Scientist: The target is a DUF2267 domain-containing protein from Micromonosporaceae.

Its sequence is: MNGLLTDDERLIVGAARRLGLILSSDWPDVAAHLLAQGADGKGVSELAGLPRAASPWLVDQLVPNVLAELGIQEMPVKEAGDLVARFVGQVARVRPEGDEFAAIRFLARLAPDLDYPGGFIGDAYYASEWLDCACHGNSPERDAAIALESALRTTDPLDIDAGLLQAVTTTWF

The starting minibinder is: SSLDPNIVLIVVKLRDGRVPRVLVPVDAERDSPEEILEKALEAIRRVIEEFIEKYGSDEGIEGFRIRYGDLSVVIRR

Predicted starting complex, target first:
């Protein structure tokens, strides 16, 4: 295992994989970014050497080996959700064309698959139901959603290569 | 569990953060190591030429990483 990935890079790749947020067709490009950062394993090279149209079955067989090569631990679904909630603000900040409530809407979409957890994802799910109503002008519910989006976006800067961040989060908005 | 022996993988690192991949077909059974190297170098030349044609210079190319079997070569600019 080489130590060229930061802890945050390992965590976002692991969490995004656990939640199915990285398309099979995107994995060869994710692997190329890992190689560009100095990863040197056979699995990551094999994955990066696949065409974009490669069989999802083949990709899905290779990904666990690549994660193991890179020391990226398998994690519980709940932990992956908490990590994604931690990372989403940085993704939203680098994609300024998004919805005013982009982080909320993204996290809300995860809630059903996570069995409606508490915390940021639960709060985002509640806020997104209000936002979908569209029948409320300025209101305490709108103020709360603004505050939640702001809280999600004011996380500490993450130590993740910008190219890798973009490659791993293509599906987030 | 390893890169296809009929492919030279070229990873192109761009200064804007993109990392395009170039998959160079080779014939592991018939091509000599020298022929494989030449095919890889020709592909790199084409990448540089296409980049210059599109952007006016090759200054946006930071470097290349080339993988073939167990071999790894890094070219930095």
């Amino acid at each position: 295992m080489n130590g060229l990935l930061t802890d945050d890079e390992r965590l976002i790749v692991g969490a995004a994989r656990r939640l199915g947020l990285i398309l099979s067709s995107d994995w060869p490009d994710v692997a190329a970014h890992l190689l560009a950062q100095g990863a040197d394993g056979k699995g990551v090279s094999e994955l990066a050497g696949l065409p974009r149209a490669a069989s999802p079955w083949l990709v899905d067989q290779l990904v666990p080996n690549v994660l193991a090569e890179l020391g990226i631990q398998e994690m519980p679904v709940k932990e992956a959700g908490d990590l994604v909630a931690r990372f989403v603000g940085q993704v939203a900040r680098v994609r300024p064309e998004g919805d005013e409530f982009a982080a909320i809407r993204f996290l809300a979409r995860l809630a059903p698959d996570l069995d409606y957890p508490g915390g940021f994802i639960g709060d985002a799910y509640y806020a997104s139901e209000w936002l979908d109503c569209a029948c409320h002008g300025n209101s305490p519910e709108r103020d709360a959603a603004i505050a939640l989006e702001s809280a999600l976006r004011t996380t500490d800067p993450l130590d993740i290569d910008a190219g890798l961040l973009q490659a791993v989060t293509t599906t987030w908005f | 569990s390893s890169l296809d022996p009929n492919i030279v993988l070229i990873v192109v690192k761009l200064r804007d953060g993109r990392v395009p991949r170039v998959l160079v077909p080779v014939d592991a059974e018939r091509d000599s190591p020298e022929e494989i190297l030449e095919k890889a170098l020709e592909a790199i030349r084409r990448v540089i030429e296409e980049f210059i044609e599109k952007y006016g210079s090759d200054e946006g190319i930071e470097g290349f990483r080339i993988r073939y079997g167990d071999l790894s070569v890094v070219i930095r600019r």

All the structures and outcomes we discuss are model predictions, untested by experiment.

What does V19A do to the binder?

Colleague: It ranks far worse than the parent, here the starting design. Val19 sits in a binder loop, against the target's helical Ala32, His33 and Ala36. Alanine probably leaves too little side chain to cover that patch, and the mutant has no reliable placement.

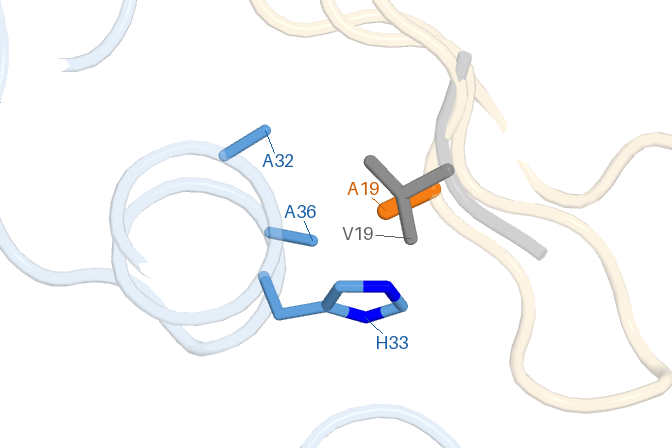
V19A beside target Ala32, His33 and Ala36, with the old side chain gray, the new one orange and target residues blue. In every panel, a dashed line is a polar contact in that particular model; the text follows the consensus of the predictions, so the two can differ.

Scientist: How about L23F, in the binder's second strand?

Colleague: The modelled interface deteriorates sharply. Leu23 rests on target Gly49, whereas the mutant's position is uncertain. Glycine lets a partner approach the backbone closely, and a rigid ring may not fit there.

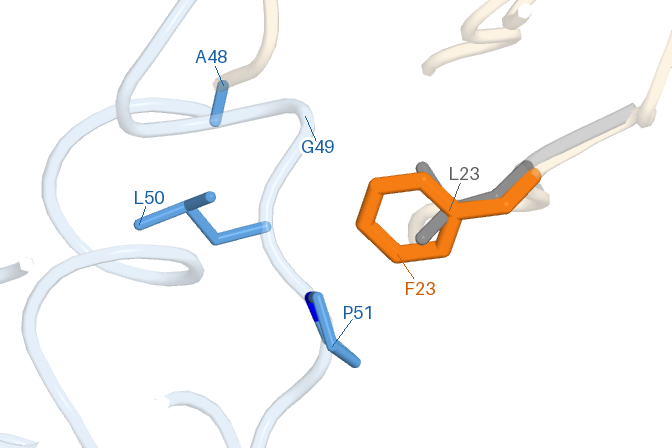
L23F laid onto the parent's pose, near target Ala48, Gly49, Leu50 and Pro51.

Scientist: And L3V, in the N-terminal loop?

Colleague: It is far inferior by the score. Leu3 only grazes target Ser45, Glu46 and Gly49, yet with valine no convincing complex forms. Shorter reach may matter, but such light contacts hardly explain so large a loss.

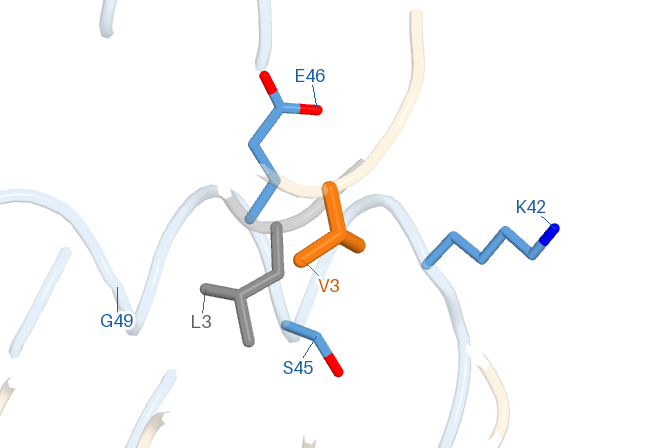
L3V with target Lys42, Ser45, Glu46 and Gly49.

Scientist: What happens with R21K, in the second strand?

Colleague: It ranks about the same, and the parent stays. Arg21 lies against target Pro28, Ala32 and Ala48, forms a salt bridge with Asp29, and hydrogen-bonds to the backbone of Ala48 and Leu50. The mutant sits differently: Lys21 touches target Gly20, hydrogen-bonds to its backbone, and makes a backbone-to-backbone bond with target Ser24. The tie therefore doesn't show that lysine can do arginine's job.

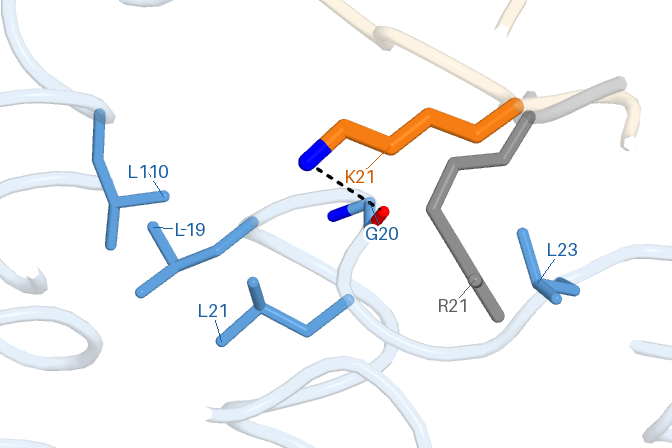
R21K with the parent laid onto the new pose, near target Leu19, Gly20 and Leu21.

Scientist: What about R21G?

Colleague: That ranks far worse. Glycine removes the side chain that pairs with target Asp29 and bonds to the nearby backbone, and the model cannot place the binder with confidence.

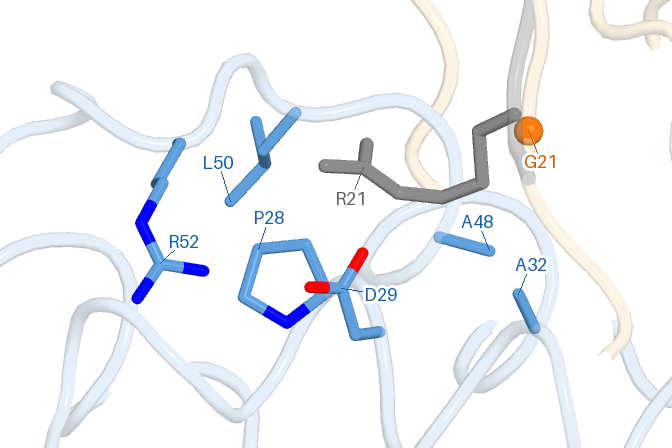
R21G laid onto the parent's pose, near target Pro28, Asp29, Ala48 and Leu50.

Scientist: How does S72Y, in the fourth strand, fare?

Colleague: It is inferior by the score. Ser72 just brushes target Asp40, while tyrosine presses against it. Meanwhile, binder Arg65 loses its salt bridge with Asp40 and its hydrogen bond to the target's Ala39 backbone. The ring seems to gain contact at the expense of more useful polar interactions.

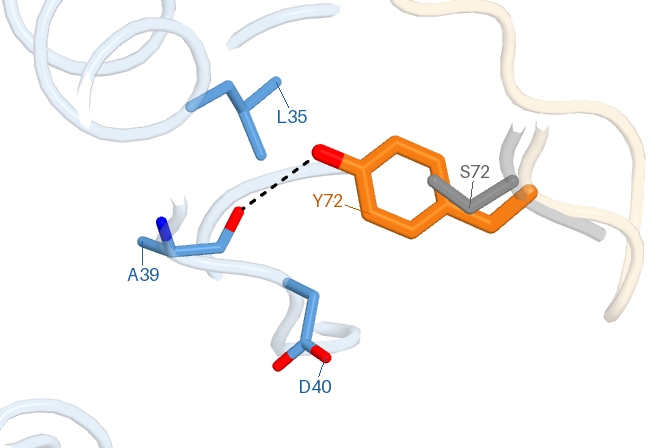
S72Y with target Leu35, Ala39 and Asp40.

Scientist: And S1H, at the binder's N-terminus?

Colleague: The modelled interface deteriorates. Ser1 makes only glancing contact with target Lys42 and Glu46, and the histidine mutant has no dependable pose. Those contacts offer no clear explanation.

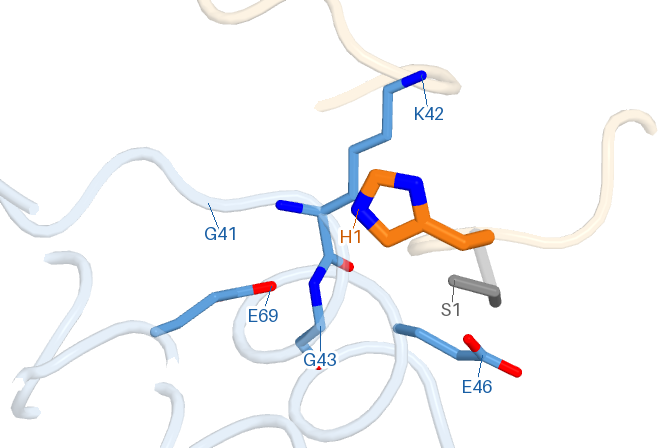
S1H laid onto the parent's pose, near target Lys42 and Glu46.

Scientist: What does S2G do next door?

Colleague: It ranks better and becomes the parent. Serine and glycine both hydrogen-bond to target Glu46 through their own backbone, so the contacts don't account for the gain. Glycine's flexibility might let the loop hold that bond with less strain.

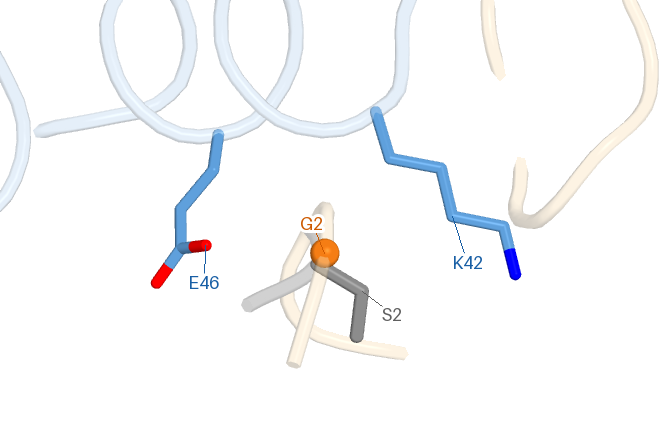
S2G with target Lys42 and Glu46.

Scientist: On that parent, what does R21M give?

Colleague: A mutant far inferior by the score, with no trustworthy placement. Methionine is long and flexible, but cannot reproduce arginine's salt bridge to target Asp29 or its hydrogen bonds to the Ala48 and Leu50 backbone. Length alone appears insufficient.

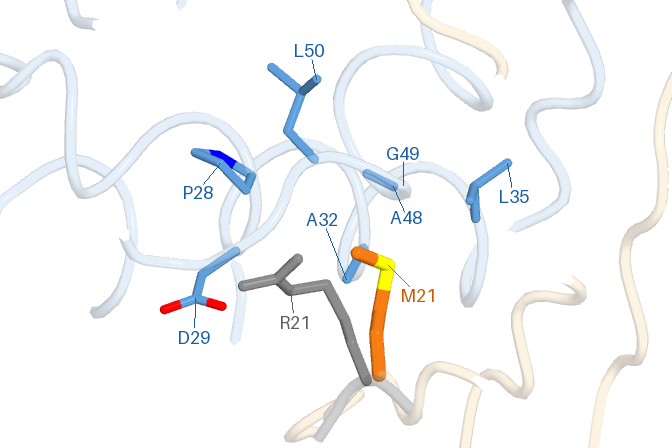
R21M laid onto the parent's pose, near target Asp29, Ala32, Ala48 and Leu50.

Scientist: And R21T?

Colleague: It ranks far worse, and its pose is unresolved. Threonine can donate a hydrogen bond, but it is uncharged and probably too short to link target Asp29 with the Ala48 and Leu50 backbone as arginine does.

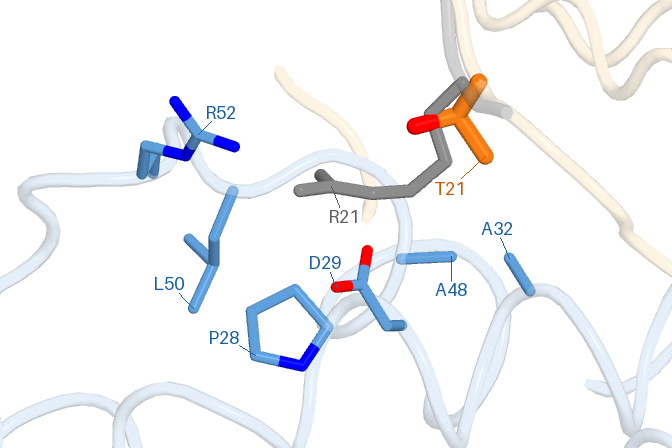
R21T laid onto the parent's pose, near target Pro28, Asp29, Ala48 and Leu50.

Scientist: How does R21Y compare with the parent?

Colleague: The modelled interface deteriorates greatly, leaving no credible arrangement. Tyrosine offers a ring and a hydroxyl, but no positive charge for target Asp29. This spot seems to need arginine's combination of reach, charge and hydrogen-bond donors, since even lysine ties only in a different pose.

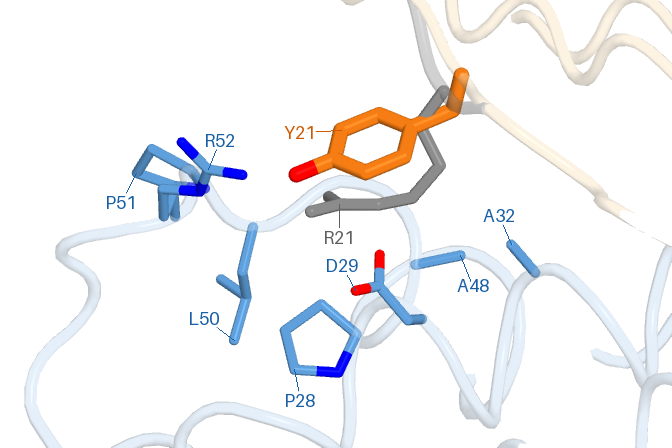
R21Y laid onto the parent's pose, near target Pro28, Asp29, Ala32 and Leu50.

Scientist: What about I7D, in the first strand?

Colleague: It ranks far worse. Ile7 has no persistent contact with the target, yet the mutant cannot be placed reliably. Direct contacts don't explain this. Aspartate is charged and a poor strand former, so it may disturb the binder's own fold.

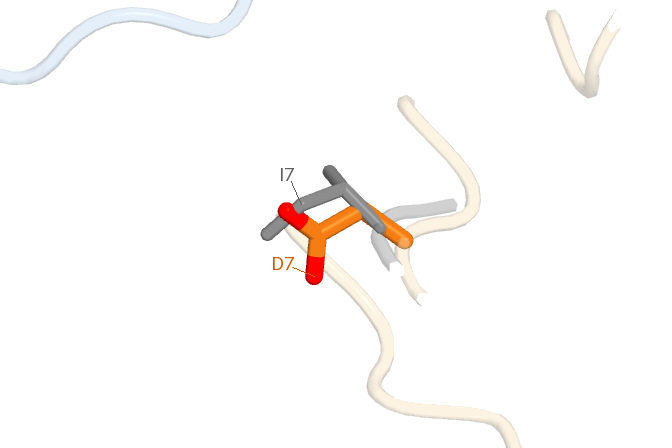
I7D, with no target residue close enough to be drawn.

Scientist: And G63S, in the third strand?

Colleague: The modelled interface improves, so G63S joins S2G in the parent. Neither glycine nor serine consistently touches the target. Nearby, binder Arg65 gains packing against target Leu35, while losing contact with Gly38 and its bond to the Ala39 backbone. The benefit looks indirect, perhaps because serine steadies the strand.

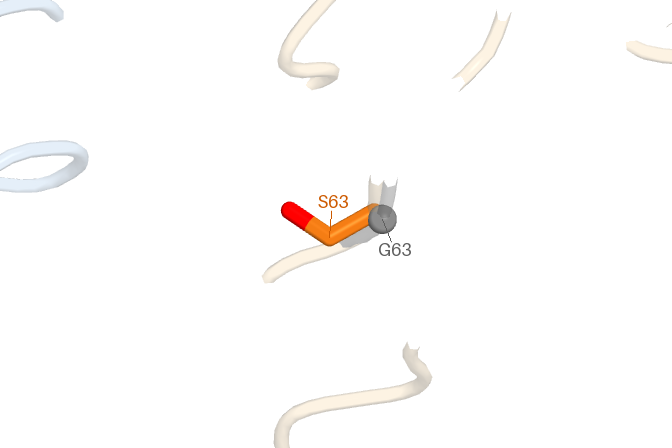
G63S, with no target residue near enough to show.

Scientist: What comes of R67L, along the same strand?

Colleague: It is superior by the score and is carried forward too. Arg67 hydrogen-bonds to target Ser45, whereas leucine nestles against target Leu35. Binder Val11 gains contact with target Ala36, and binder Arg65 recovers its Ala39 backbone bond and Asp40 salt bridge. Leucine plausibly suits the nonpolar patch, and removing a neighboring positive charge may help Arg65 settle.

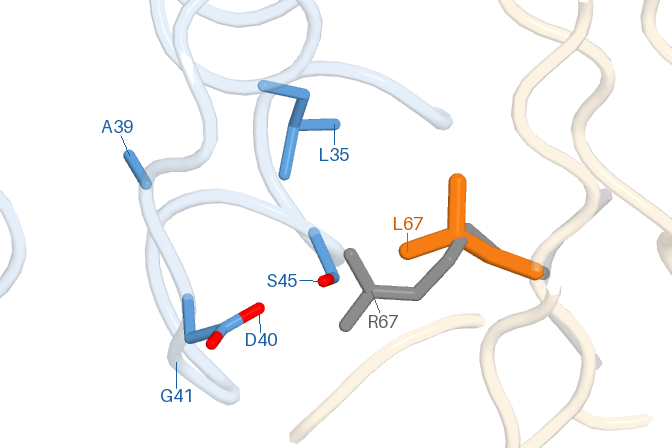
R67L with target Leu35, Ala39, Asp40 and Ser45.

Scientist: How does V19F do in the binder's loop?

Colleague: It ranks far worse than the new parent. Phenylalanine meets target Ala32, His33 and Ala36 just as valine does, but binder Leu9 loses contact with target Gly49. The larger ring may prop the binder away. Since alanine also fares badly, the position appears to favor an intermediate size.

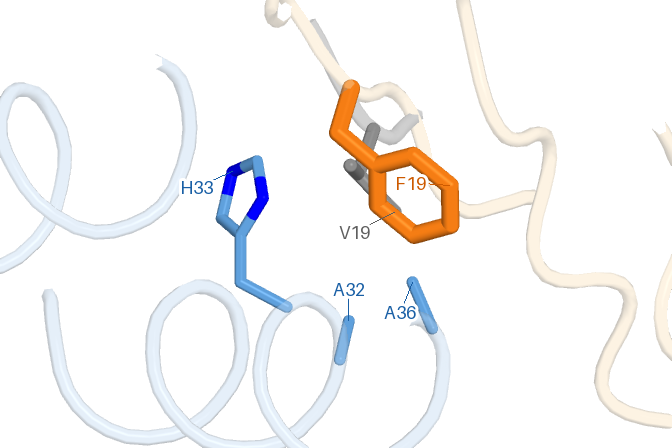
V19F with target Ala32, His33 and Ala36.

Scientist: What is the effect of L23Q?

Colleague: The modelled interface deteriorates severely. Leucine's contact with target Gly49 gives way to an uncertain pose. Glutamine is similar in size, but its polar amide may be costly to bury. Together with the phenylalanine result, this suggests that both shape and nonpolar character matter.

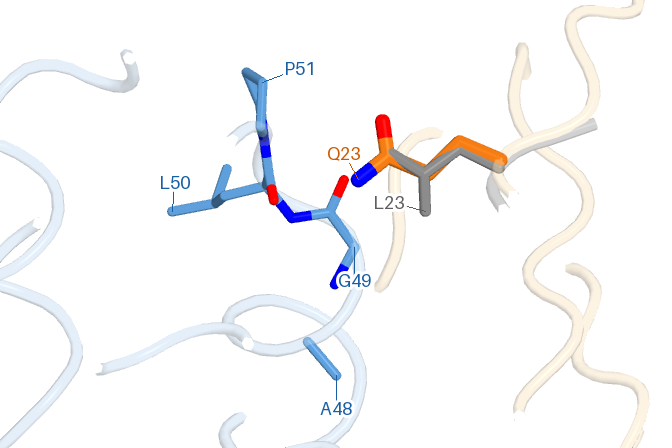
L23Q laid onto the parent's pose, near target Ala48, Gly49, Leu50 and Pro51.

Scientist: And L9I, in the first strand?

Colleague: By the score, it is far inferior. Leu9 lies against target Ala48 and Gly49, while isoleucine keeps no lasting target contact. Binder Val11 also loses its packing against target Ala36, as does binder Arg65 against Leu35. The two side chains are isomers, so branching closer to the backbone probably spoils the fit.

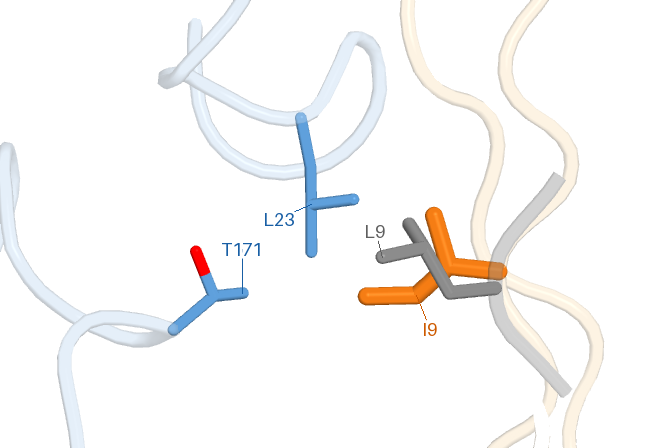
L9I with the parent laid onto the new pose, near target Leu23 and Thr171.

Scientist: Which design ranks best overall?

Colleague: The one carrying S2G, G63S and R67L. It ranks far better than the start, and its interface is predicted with confidence.

Its sequence is: SGLDPNIVLIVVKLRDGRVPRVLVPVDAERDSPEEILEKALEAIRRVIEEFIEKYGSDEGIESFRILYGDLSVVIRR

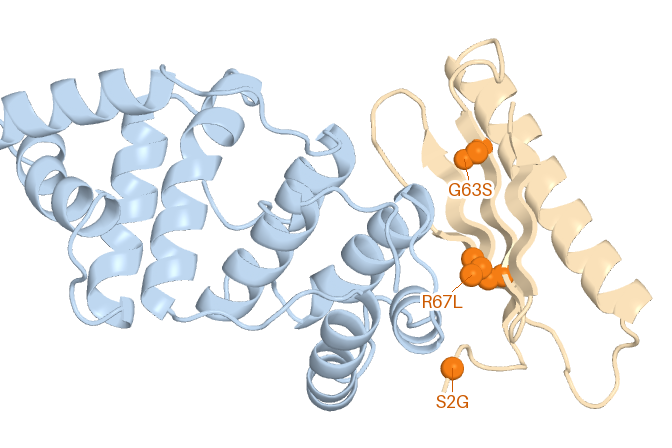
The whole final complex, with the target pale blue, the binder pale orange and the side chains that differ from the start as orange spheres.

Scientist: So what does this target want from a binder?

Colleague: The predictions favor closely fitted aliphatic side chains over its helices. Binder Leu9 covers target Ala48 and Gly49, with binder Leu23 also on Gly49. Binder Val11, Val19 and Leu67 share the patch formed by target Ala32, His33, Leu35 and Ala36.

They also favor arginine at binder positions 21 and 65, each pairing with a target aspartate, Asp29 and Asp40 respectively, while hydrogen-bonding to the target backbone. In the binder's N-terminal loop they prefer Gly2, bonded to target Glu46, and Leu3, resting on target Ser45. Binder Ile7 and Ser63 seem to help indirectly.

The changes they disfavor are shrinking or enlarging Val19, shifting the branch of Leu9, shortening Leu3, putting a ring or an amide at position 23, and replacing Arg21 with an uncharged residue. They also argue against aspartate at binder position 7 and bulky rings at positions 1 and 72, where the original residues hardly meet the target at all.